# Minibinder variants against a DUF4375 domain-containing protein

The target was the DUF4375 domain-containing protein from Rhodobacter capsulatus.

Target sequence: MAYMTESKQFAAPQQAYEETAPYGDPSMLDYSLRRVGARPLQFRGAELGMAMSFTPDLPYWYEINLFRTADGGFVTAIKTFFSSVDERDVFRAWQADTLDEAISQFEAFDPAQDVRPQAKLGGAGLSAAELYGQALELQARIAAVRQHYAALLGEFLYELDDA

Starting binder sequence: NKRRMERLRKLSELKKRFFRSANEDDLEKIKEMKRIYRRFLKAHRKTKDEEELEEVYEEAVDEMEELVEEVEDR

A model of the two together, with the target as the first chain:
């Protein structure tokens, strides 16, 4: 009875039919993912997982996506959305040969690169004390976004294992 | 399938509009928006009948548009 939630539909004849059926997987689509500074990443595949973060305390949020490609590989995507309409969203995507490589790409991403300096200027310039204060403030924002992304990735990996 | 991609793009647009207007007072709406979007993605992966998927899509659009309106009208 425990296996009803983990049930396999497969019987040998049924599994063979599903694998050889002419219909294909309806979740297999042609994707074109934008990438900053590169041509779009184009592939045929199926989305295996998605997670998105949001907190009103940060001026941006993330969406991360994992795809399995028709040729047996993977694609990872990390999208940074900014609350301000004046800031351009950042789209990133990479290919991976294995699931472990794809997960490593998510783990290697450092969201500090999306933290923008505050746009403020003193009169003719900033004193040394003001520059030091801005550096401390920037470090705090970097720590916050790293914590935010780590939580998102943890949620994503947990849900991916449940899938 | 061009229609399947159109559905994903529409829901992504609604999601983006919502999160641009949402604030601290909208935590329950944020949770609901995430639930609706994830539920649709699951249906999108698993539903083979396009008419059935279209009905699920239209319901998701209606629910998401309501949430967007609630946060934008404030």
């Amino acid at each position: 009875m425990a296996y009803m939630t983990e049930s396999k539909q497969f019987a040998a004849p049924q599994q063979a039919y599903e694998e050889t059926a002419p219909y294909g997987d309806p979740s297999m689509l042609d994707y074109s993912l934008r990438r900053v500074g590169a041509r779009p990443l184009q592939f045929r595949g199926a989305e295996l997982g998605m997670a998105m973060s949001f907190t009103p305390d940060l001026p941006y949020w993330y969406e991360i996506n994992l795809f399995r490609t028709a040729d047996g590989g993977f694609v990872t995507a990390i999208k940074t959305f900014f609350s301000s309409v004046d800031e351009r969203d950042v789209f990133r995507a990479w290919q991976a040969d294995t699931l472990d490589e794809a997960i490593s790409q998510f783990e290697a991403f450092d969201p500090a690169q999306d933290v923008r300096p505050q746009a403020k200027l003193g009169g003719a310039g900033l004193s040394a004390a003001e520059l030091y204060g801005q550096a401390l403030e920037l470090q705090a924002r970097i720590a916050a976004v790293r914590q935010h992304y780590a939580a998102l990735l943890g949620e994503f990996l947990y849900e991916l294992d449940d899938a | 399938n061009k229609r399947r991609m159109e559905r994903l793009r529409k829901l992504s647009e609604l999601k983006k509009r919502f999160f641009r207007s949402a604030n601290e007072d909208d935590l329950e709406k944020i949770k609901e928006m995430k639930r609706i979007y994830r539920r649709f993605l699951k249906a999108h992966r698993k539903t083979k009948d396009e008419e059935e998927l279209e009905e699920v899509y239209e319901e998701a659009v209606d629910e998401m548009e309501e949430l967007v309106e609630e946060v934008e009208d404030r």

All structures and binding effects were predicted from computer-generated interfaces, not measured.

1. Our calculations indicated that replacing binder Arg20 with Lys was neutral toward complex formation. Arg20, in the first helix, lay against target Val85. Lys kept the positive charge, which may explain the tie, but its contacts could not be modelled reliably. The starting design remained the running best.

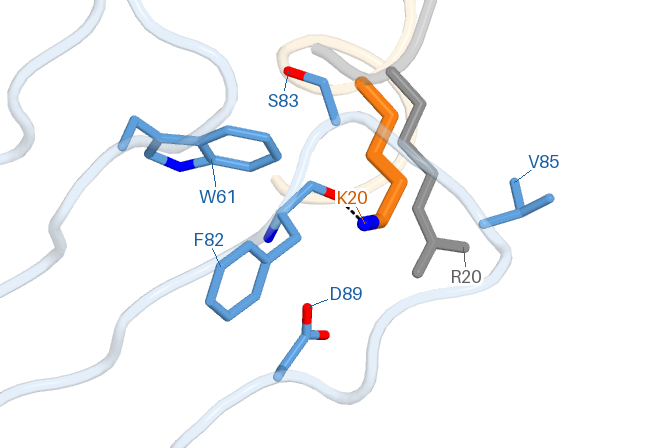
Arg20 to Lys near target Val85 and Asp89, with the old side chain gray, the new one orange and target residues blue. Throughout, dashed lines are the polar contacts of just the one model drawn; the text follows the consensus of the predictions, so the two can differ.

2. Against the running best, the Phe19 to Ile variant tied on predicted affinity. In the first helix, Phe19 packed against target Met52, Phe54 and Trp61, whereas the smaller Ile missed Phe54. Other contacts rearranged: binder Lys34 gained a salt bridge to target Glu155, while binder Lys16 lost its bridge to target Asp89. An aromatic ring appeared dispensable here.

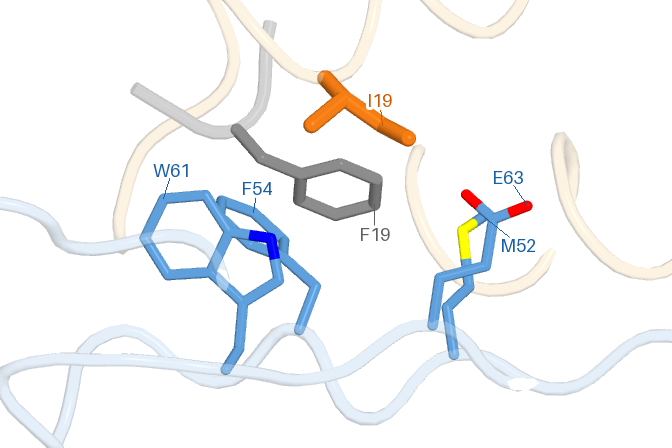
Phe19 to Ile, with target Met52, Phe54 and Trp61.

3. Carrying Lys34 to Phe, the binder formed a weaker predicted interaction than the running best. Lys34, in the second helix, rested on target Met52 and hydrogen-bonded to its backbone. The variant's pose was uncertain, but a Phe side chain cannot donate that bond, a plausible reason for the loss.

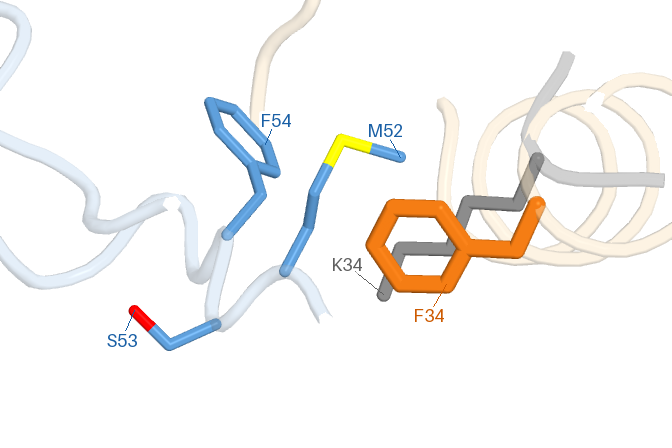
Lys34 to Phe, with target Met52, Ser53 and Phe54.

4. Tyr37 to Met was computed to be neutral for binding. Tyr37, also in the second helix, packed against target Met50 and Met52. No dependable pose emerged for the variant, although a flexible nonpolar chain could conceivably cover the same methionines.

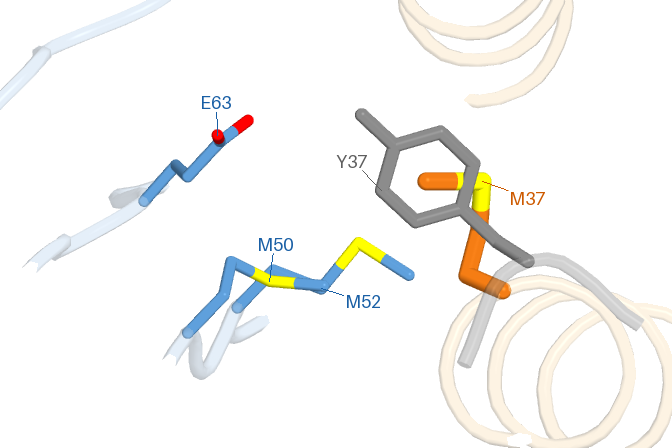
Tyr37 to Met, with target Met50 and Met52.

5. When the binder took on Leu8 to Glu, its predicted engagement with the target was preserved. Leu8, in the first helix, only grazed target Leu29 and Tyr31, so there may have been little packing to lose. The placement of the Glu was unresolved.

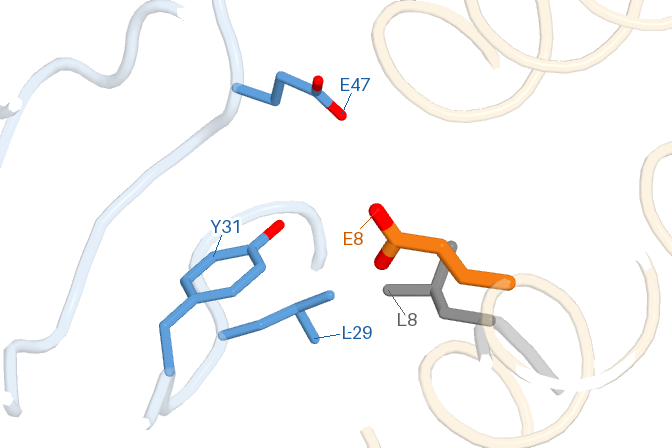
Leu8 to Glu, with target Leu29, Tyr31 and Glu47.

6. Our calculations indicated that Arg4 to Phe disfavored complex formation. Near the start of the first helix, Arg4 lay along target Pro26 and Leu29 and hydrogen-bonded to the Pro26 backbone. Phe offers nonpolar surface but no donor, which probably mattered, though the variant could not be positioned with confidence.

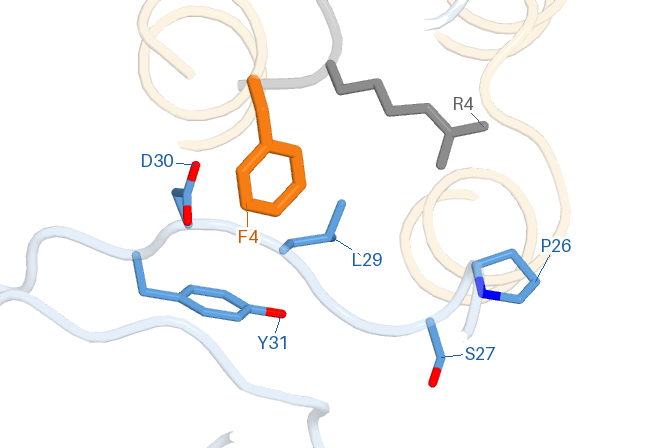
Arg4 to Phe, with target Pro26 and Leu29.

7. The Asn23 to Thr variant tied with the running best on computed affinity. Asn23, in the loop after the first helix, merely brushed target Pro56. The new contacts were uncertain, but exchanging small polar residues at the interface edge would be expected to change little.

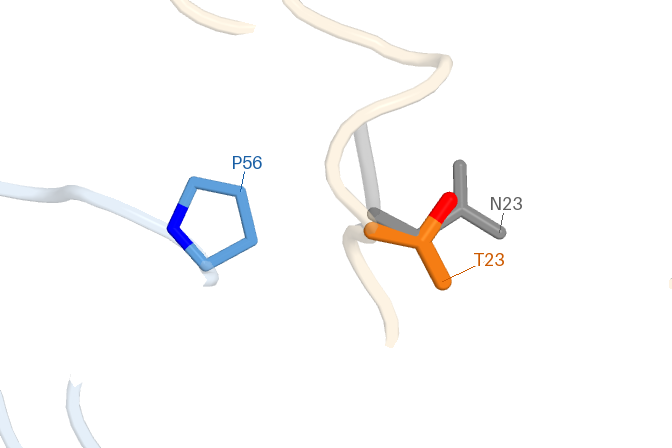
Asn23 to Thr, with target Pro56.

8. With Phe19 changed to Lys, the modelled interaction was weaker than that of the running best. No trustworthy pose was obtained. Since Ile had been tolerated, the likely problem was placing a charge against the nonpolar surface of target Met52, Phe54 and Trp61.

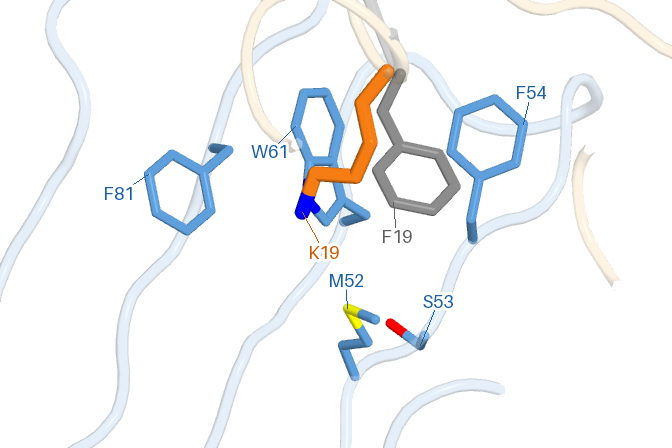
Phe19 to Lys, laid onto the earlier design's pose, with target Met52, Phe54 and Trp61.

9. Arg4 to Tyr was predicted to be unfavorable for binding. Its geometry remained unclear, but the result echoed Phe: even with a hydroxyl, a ring did not substitute for Arg. The reach, flexibility or charge of Arg may be needed beside the backbone of target Pro26.

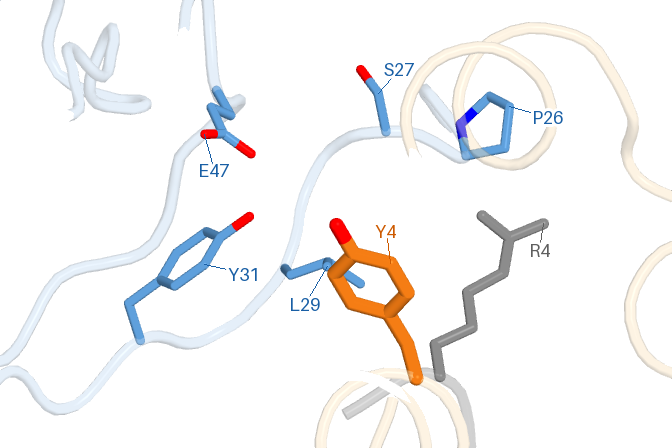
Arg4 to Tyr, with target Pro26, Leu29 and Tyr31.

10. When the binder took on Lys34 to Leu, its computed engagement was impaired. The models did not settle on a pose. Leu and Phe differ in shape, yet both lost, suggesting that nonpolar contact with target Met52 could not replace the charged, hydrogen-bonding tip of Lys.

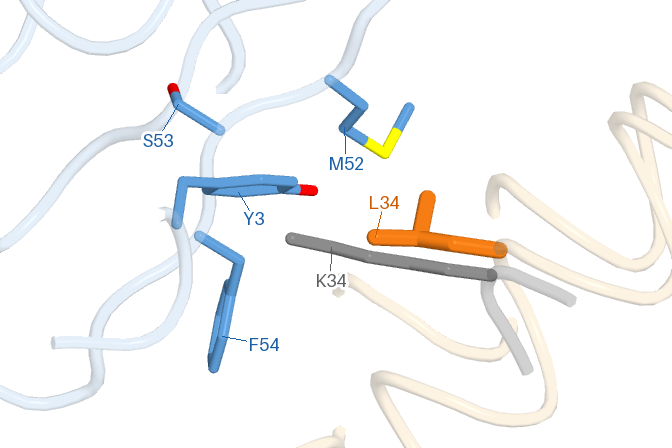
Lys34 to Leu, with target Met52, Ser53 and Phe54.

11. By our calculations, Lys48 to Tyr was neutral toward complex formation. Lys48, in the loop after the second helix, touched target Pro26. Rings often pack well on proline, but no benefit appeared, and the position of the Tyr was not established.

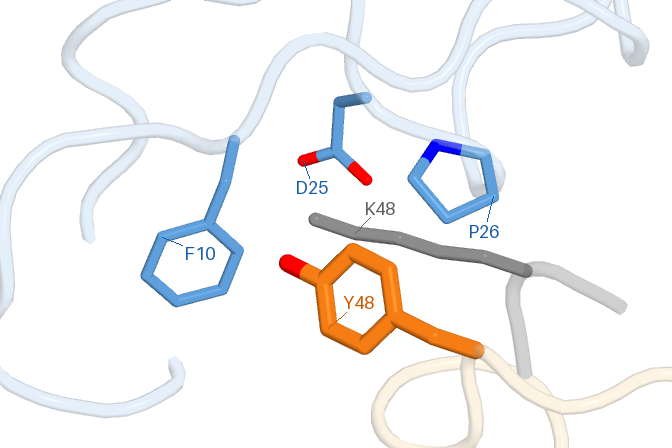
Lys48 to Tyr, with target Asp25 and Pro26.

12. Against the running best, the Arg38 to Lys variant won on predicted affinity by a wide margin. Arg38, in the second helix, formed salt bridges with target Glu155 and Glu159. Lys retained the Glu159 bridge and also packed against target Met52, perhaps because its slimmer tip let the chain lie closer. Elsewhere, binder Asn1 hydrogen-bonded to target Asp30, binder Arg20 hydrogen-bonded to the target Phe82 backbone, and binder Leu27 met target Pro56. This variant became the running best.

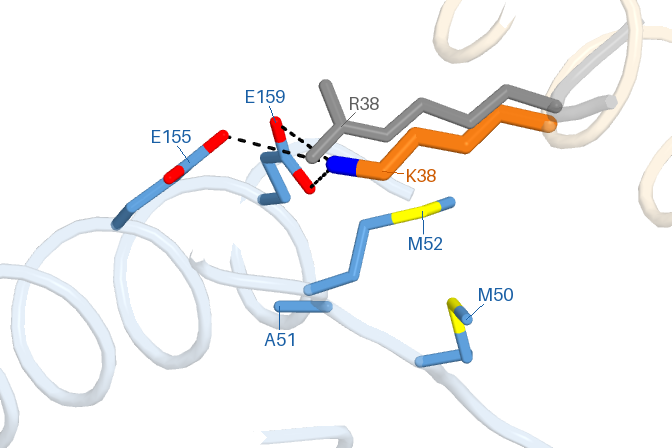
Arg38 to Lys, with target Met52, Glu155 and Glu159.

13. Carrying Lys16 to Leu as well, the binder formed a much stronger predicted interaction than the running best. Lys16, in the first helix, had packed against target Phe81 and paired with target Asp89. Leu gave up that salt bridge but contacted both Phe81 and Trp61 of the target, and binder Asn1 lost its hydrogen bond. Covering these aromatic rings with a nonpolar side chain apparently outweighed the lost polar contacts. The running best now carried Leu16 and Lys38.

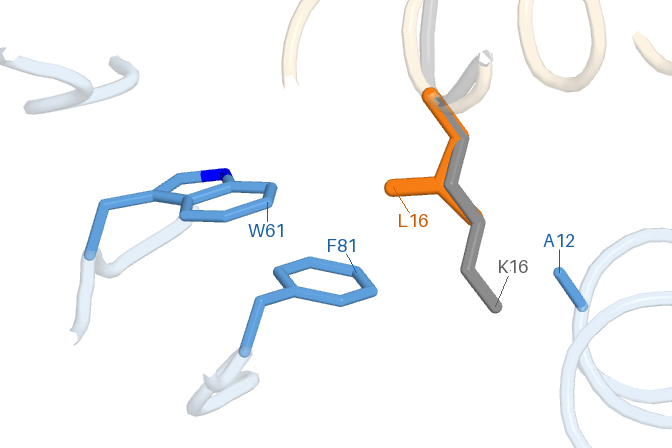
Lys16 to Leu, with the old binder laid onto the new pose, beside target Trp61 and Phe81.

14. Tyr37 to Arg was computed to be highly unfavorable for binding. Arg still lay against target Met50 and Met52, but the binder shifted. Its Arg4 lost the hydrogen bond to target Pro26, its Lys48 left the same proline, and its Lys34 left target Phe54. Given the earlier tolerance of Met, a charge on this nonpolar patch was the probable cause.

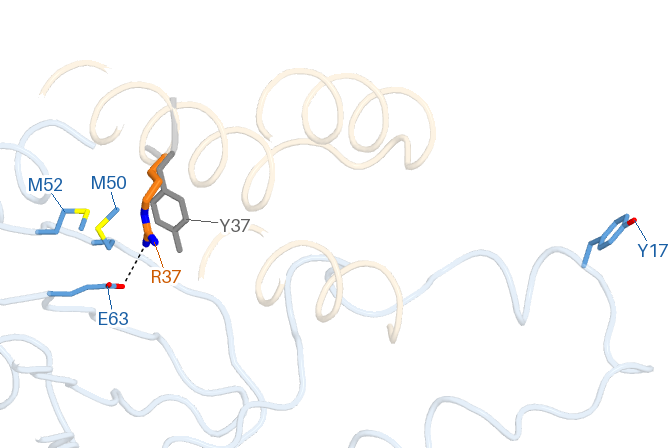
Tyr37 to Arg, with target Met50, Met52 and Glu63.

15. When the binder took on Leu8 to Gln, its predicted engagement was greatly impaired. Gln traded marginal contact with target Leu29 and Tyr31 for a hydrogen bond to target Glu47. Binder Lys34 gained a hydrogen bond to the target Met52 backbone but left target Phe54, binder Tyr37 left target Met52, and binder Glu24 approached the like-charged target Asp57. These distant changes may have contributed, but the local contacts did not explain so large a loss, especially as Glu had been tolerated in the starting design.

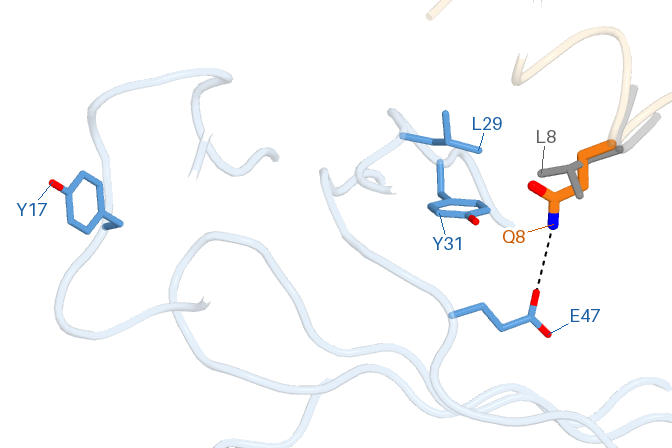
Leu8 to Gln, with target Leu29, Tyr31 and Glu47.

16. Our calculations indicated that Glu13 to Asp was neutral toward complex formation. Neither residue made a persistent target contact from this first-helix position, so shortening the side chain while keeping its charge presumably left the interface alone.

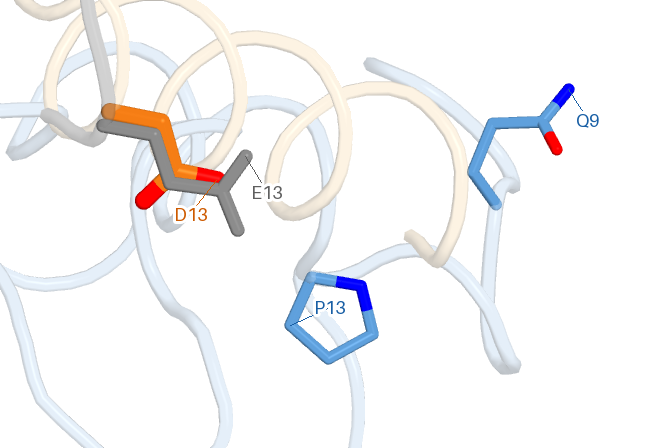
Glu13 to Asp, with target Gln9 and Pro13.

17. The Lys38 to Leu variant tied with the running best on modelled affinity. In the running best, Lys38 packed against target Met52 and formed salt bridges with target Glu155 and Glu159. Leu lacked these bridges but covered target Met50 as well as Met52, so packing seemingly compensated for charge pairing. Both residues reached Met52, which the original Arg had not. Lys38 was retained.

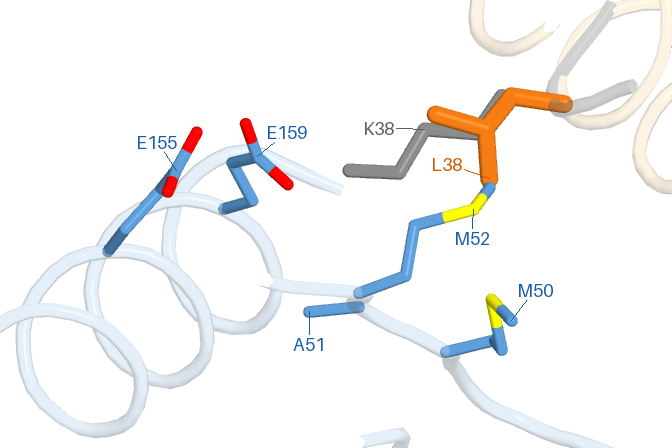
Lys38 to Leu, with target Met50, Met52, Glu155 and Glu159.

18. With Arg45 changed to Lys, the predicted interaction matched that of the running best. Late in the second helix, Arg45 skimmed target Pro26, Ser27, Glu47, Leu48 and Gly49, while Lys skimmed only Glu47 and Leu48. Binder Lys38 exchanged its bridge to target Glu155 for a hydrogen bond to the target Met50 backbone. The light contacts at position 45 seemed to contribute little.

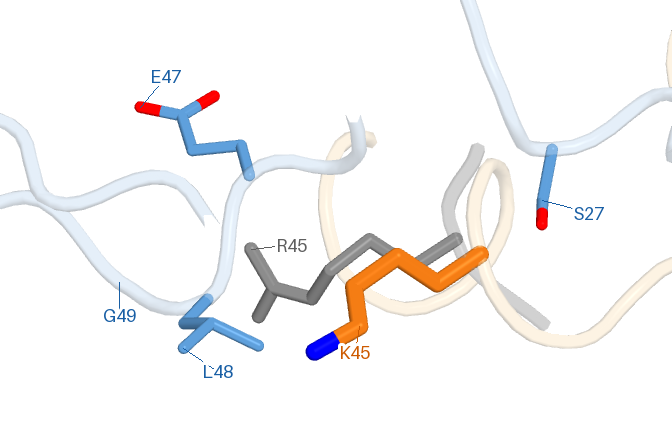
Arg45 to Lys, with target Ser27, Glu47, Leu48 and Gly49.

19. Leu8 to Arg was predicted to be neutral for binding. In place of the faint contact of Leu with target Leu29 and Tyr31, Arg formed a salt bridge with target Glu47. As with Gln, a new polar contact to Glu47 brought no gain, and the running best was unchanged.

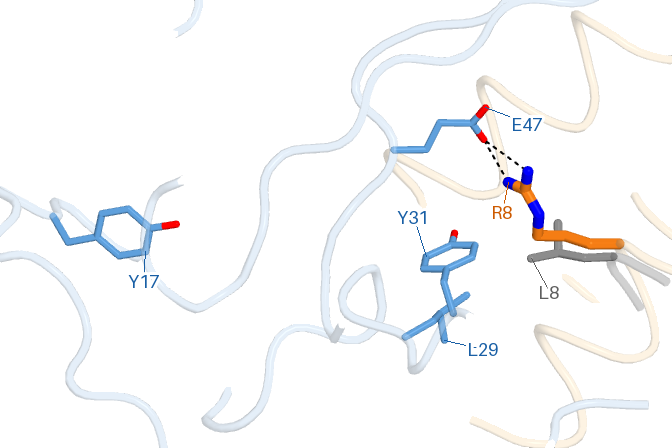
Leu8 to Arg, with target Leu29, Tyr31 and Glu47.

The best design overall combined Arg38 to Lys with Lys16 to Leu. Its predicted binding was far better than that of the starting design, and its interface was modelled with confidence.

Final binder sequence: NKRRMERLRKLSELKLRFFRSANEDDLEKIKEMKRIYKRFLKAHRKTKDEEELEEVYEEAVDEMEELVEEVEDR

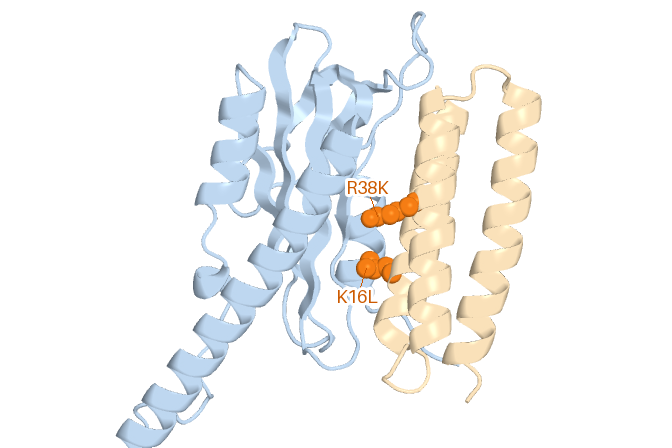
The final complex, with the target pale blue, the binder pale orange and the changed side chains, Leu16 and Lys38, as orange spheres.

The predictions favored a binder that covered the target's nonpolar surface at Met50, Met52, Phe54, Trp61 and Phe81 with uncharged side chains. On the binder, this meant Leu at 16, Phe or Ile at 19, and Tyr or Met at 37, with the alternatives tested only in the starting design. Binder Leu27, Ile30 and Leu41 extended the packing. Position 38 did best with a residue that reached target Met52, either Lys, which also paired with the nearby glutamates, or Leu.

The predictions also favored long, positively charged hydrogen-bond donors beside exposed target backbone: binder Arg4 at target Pro26, and binder Lys34 at target Met52 or, in the final design, Phe54. Binder Lys15 and Arg20 supplied salt bridges to target Glu63 and Asp89 in the final model. The replacements tried at binder positions 13, 20, 23, 45 and 48 made little difference. The calculations argued against positive charge at 16, 19 or 37, aromatic rings at 4, nonpolar residues at 34, and Gln at 8.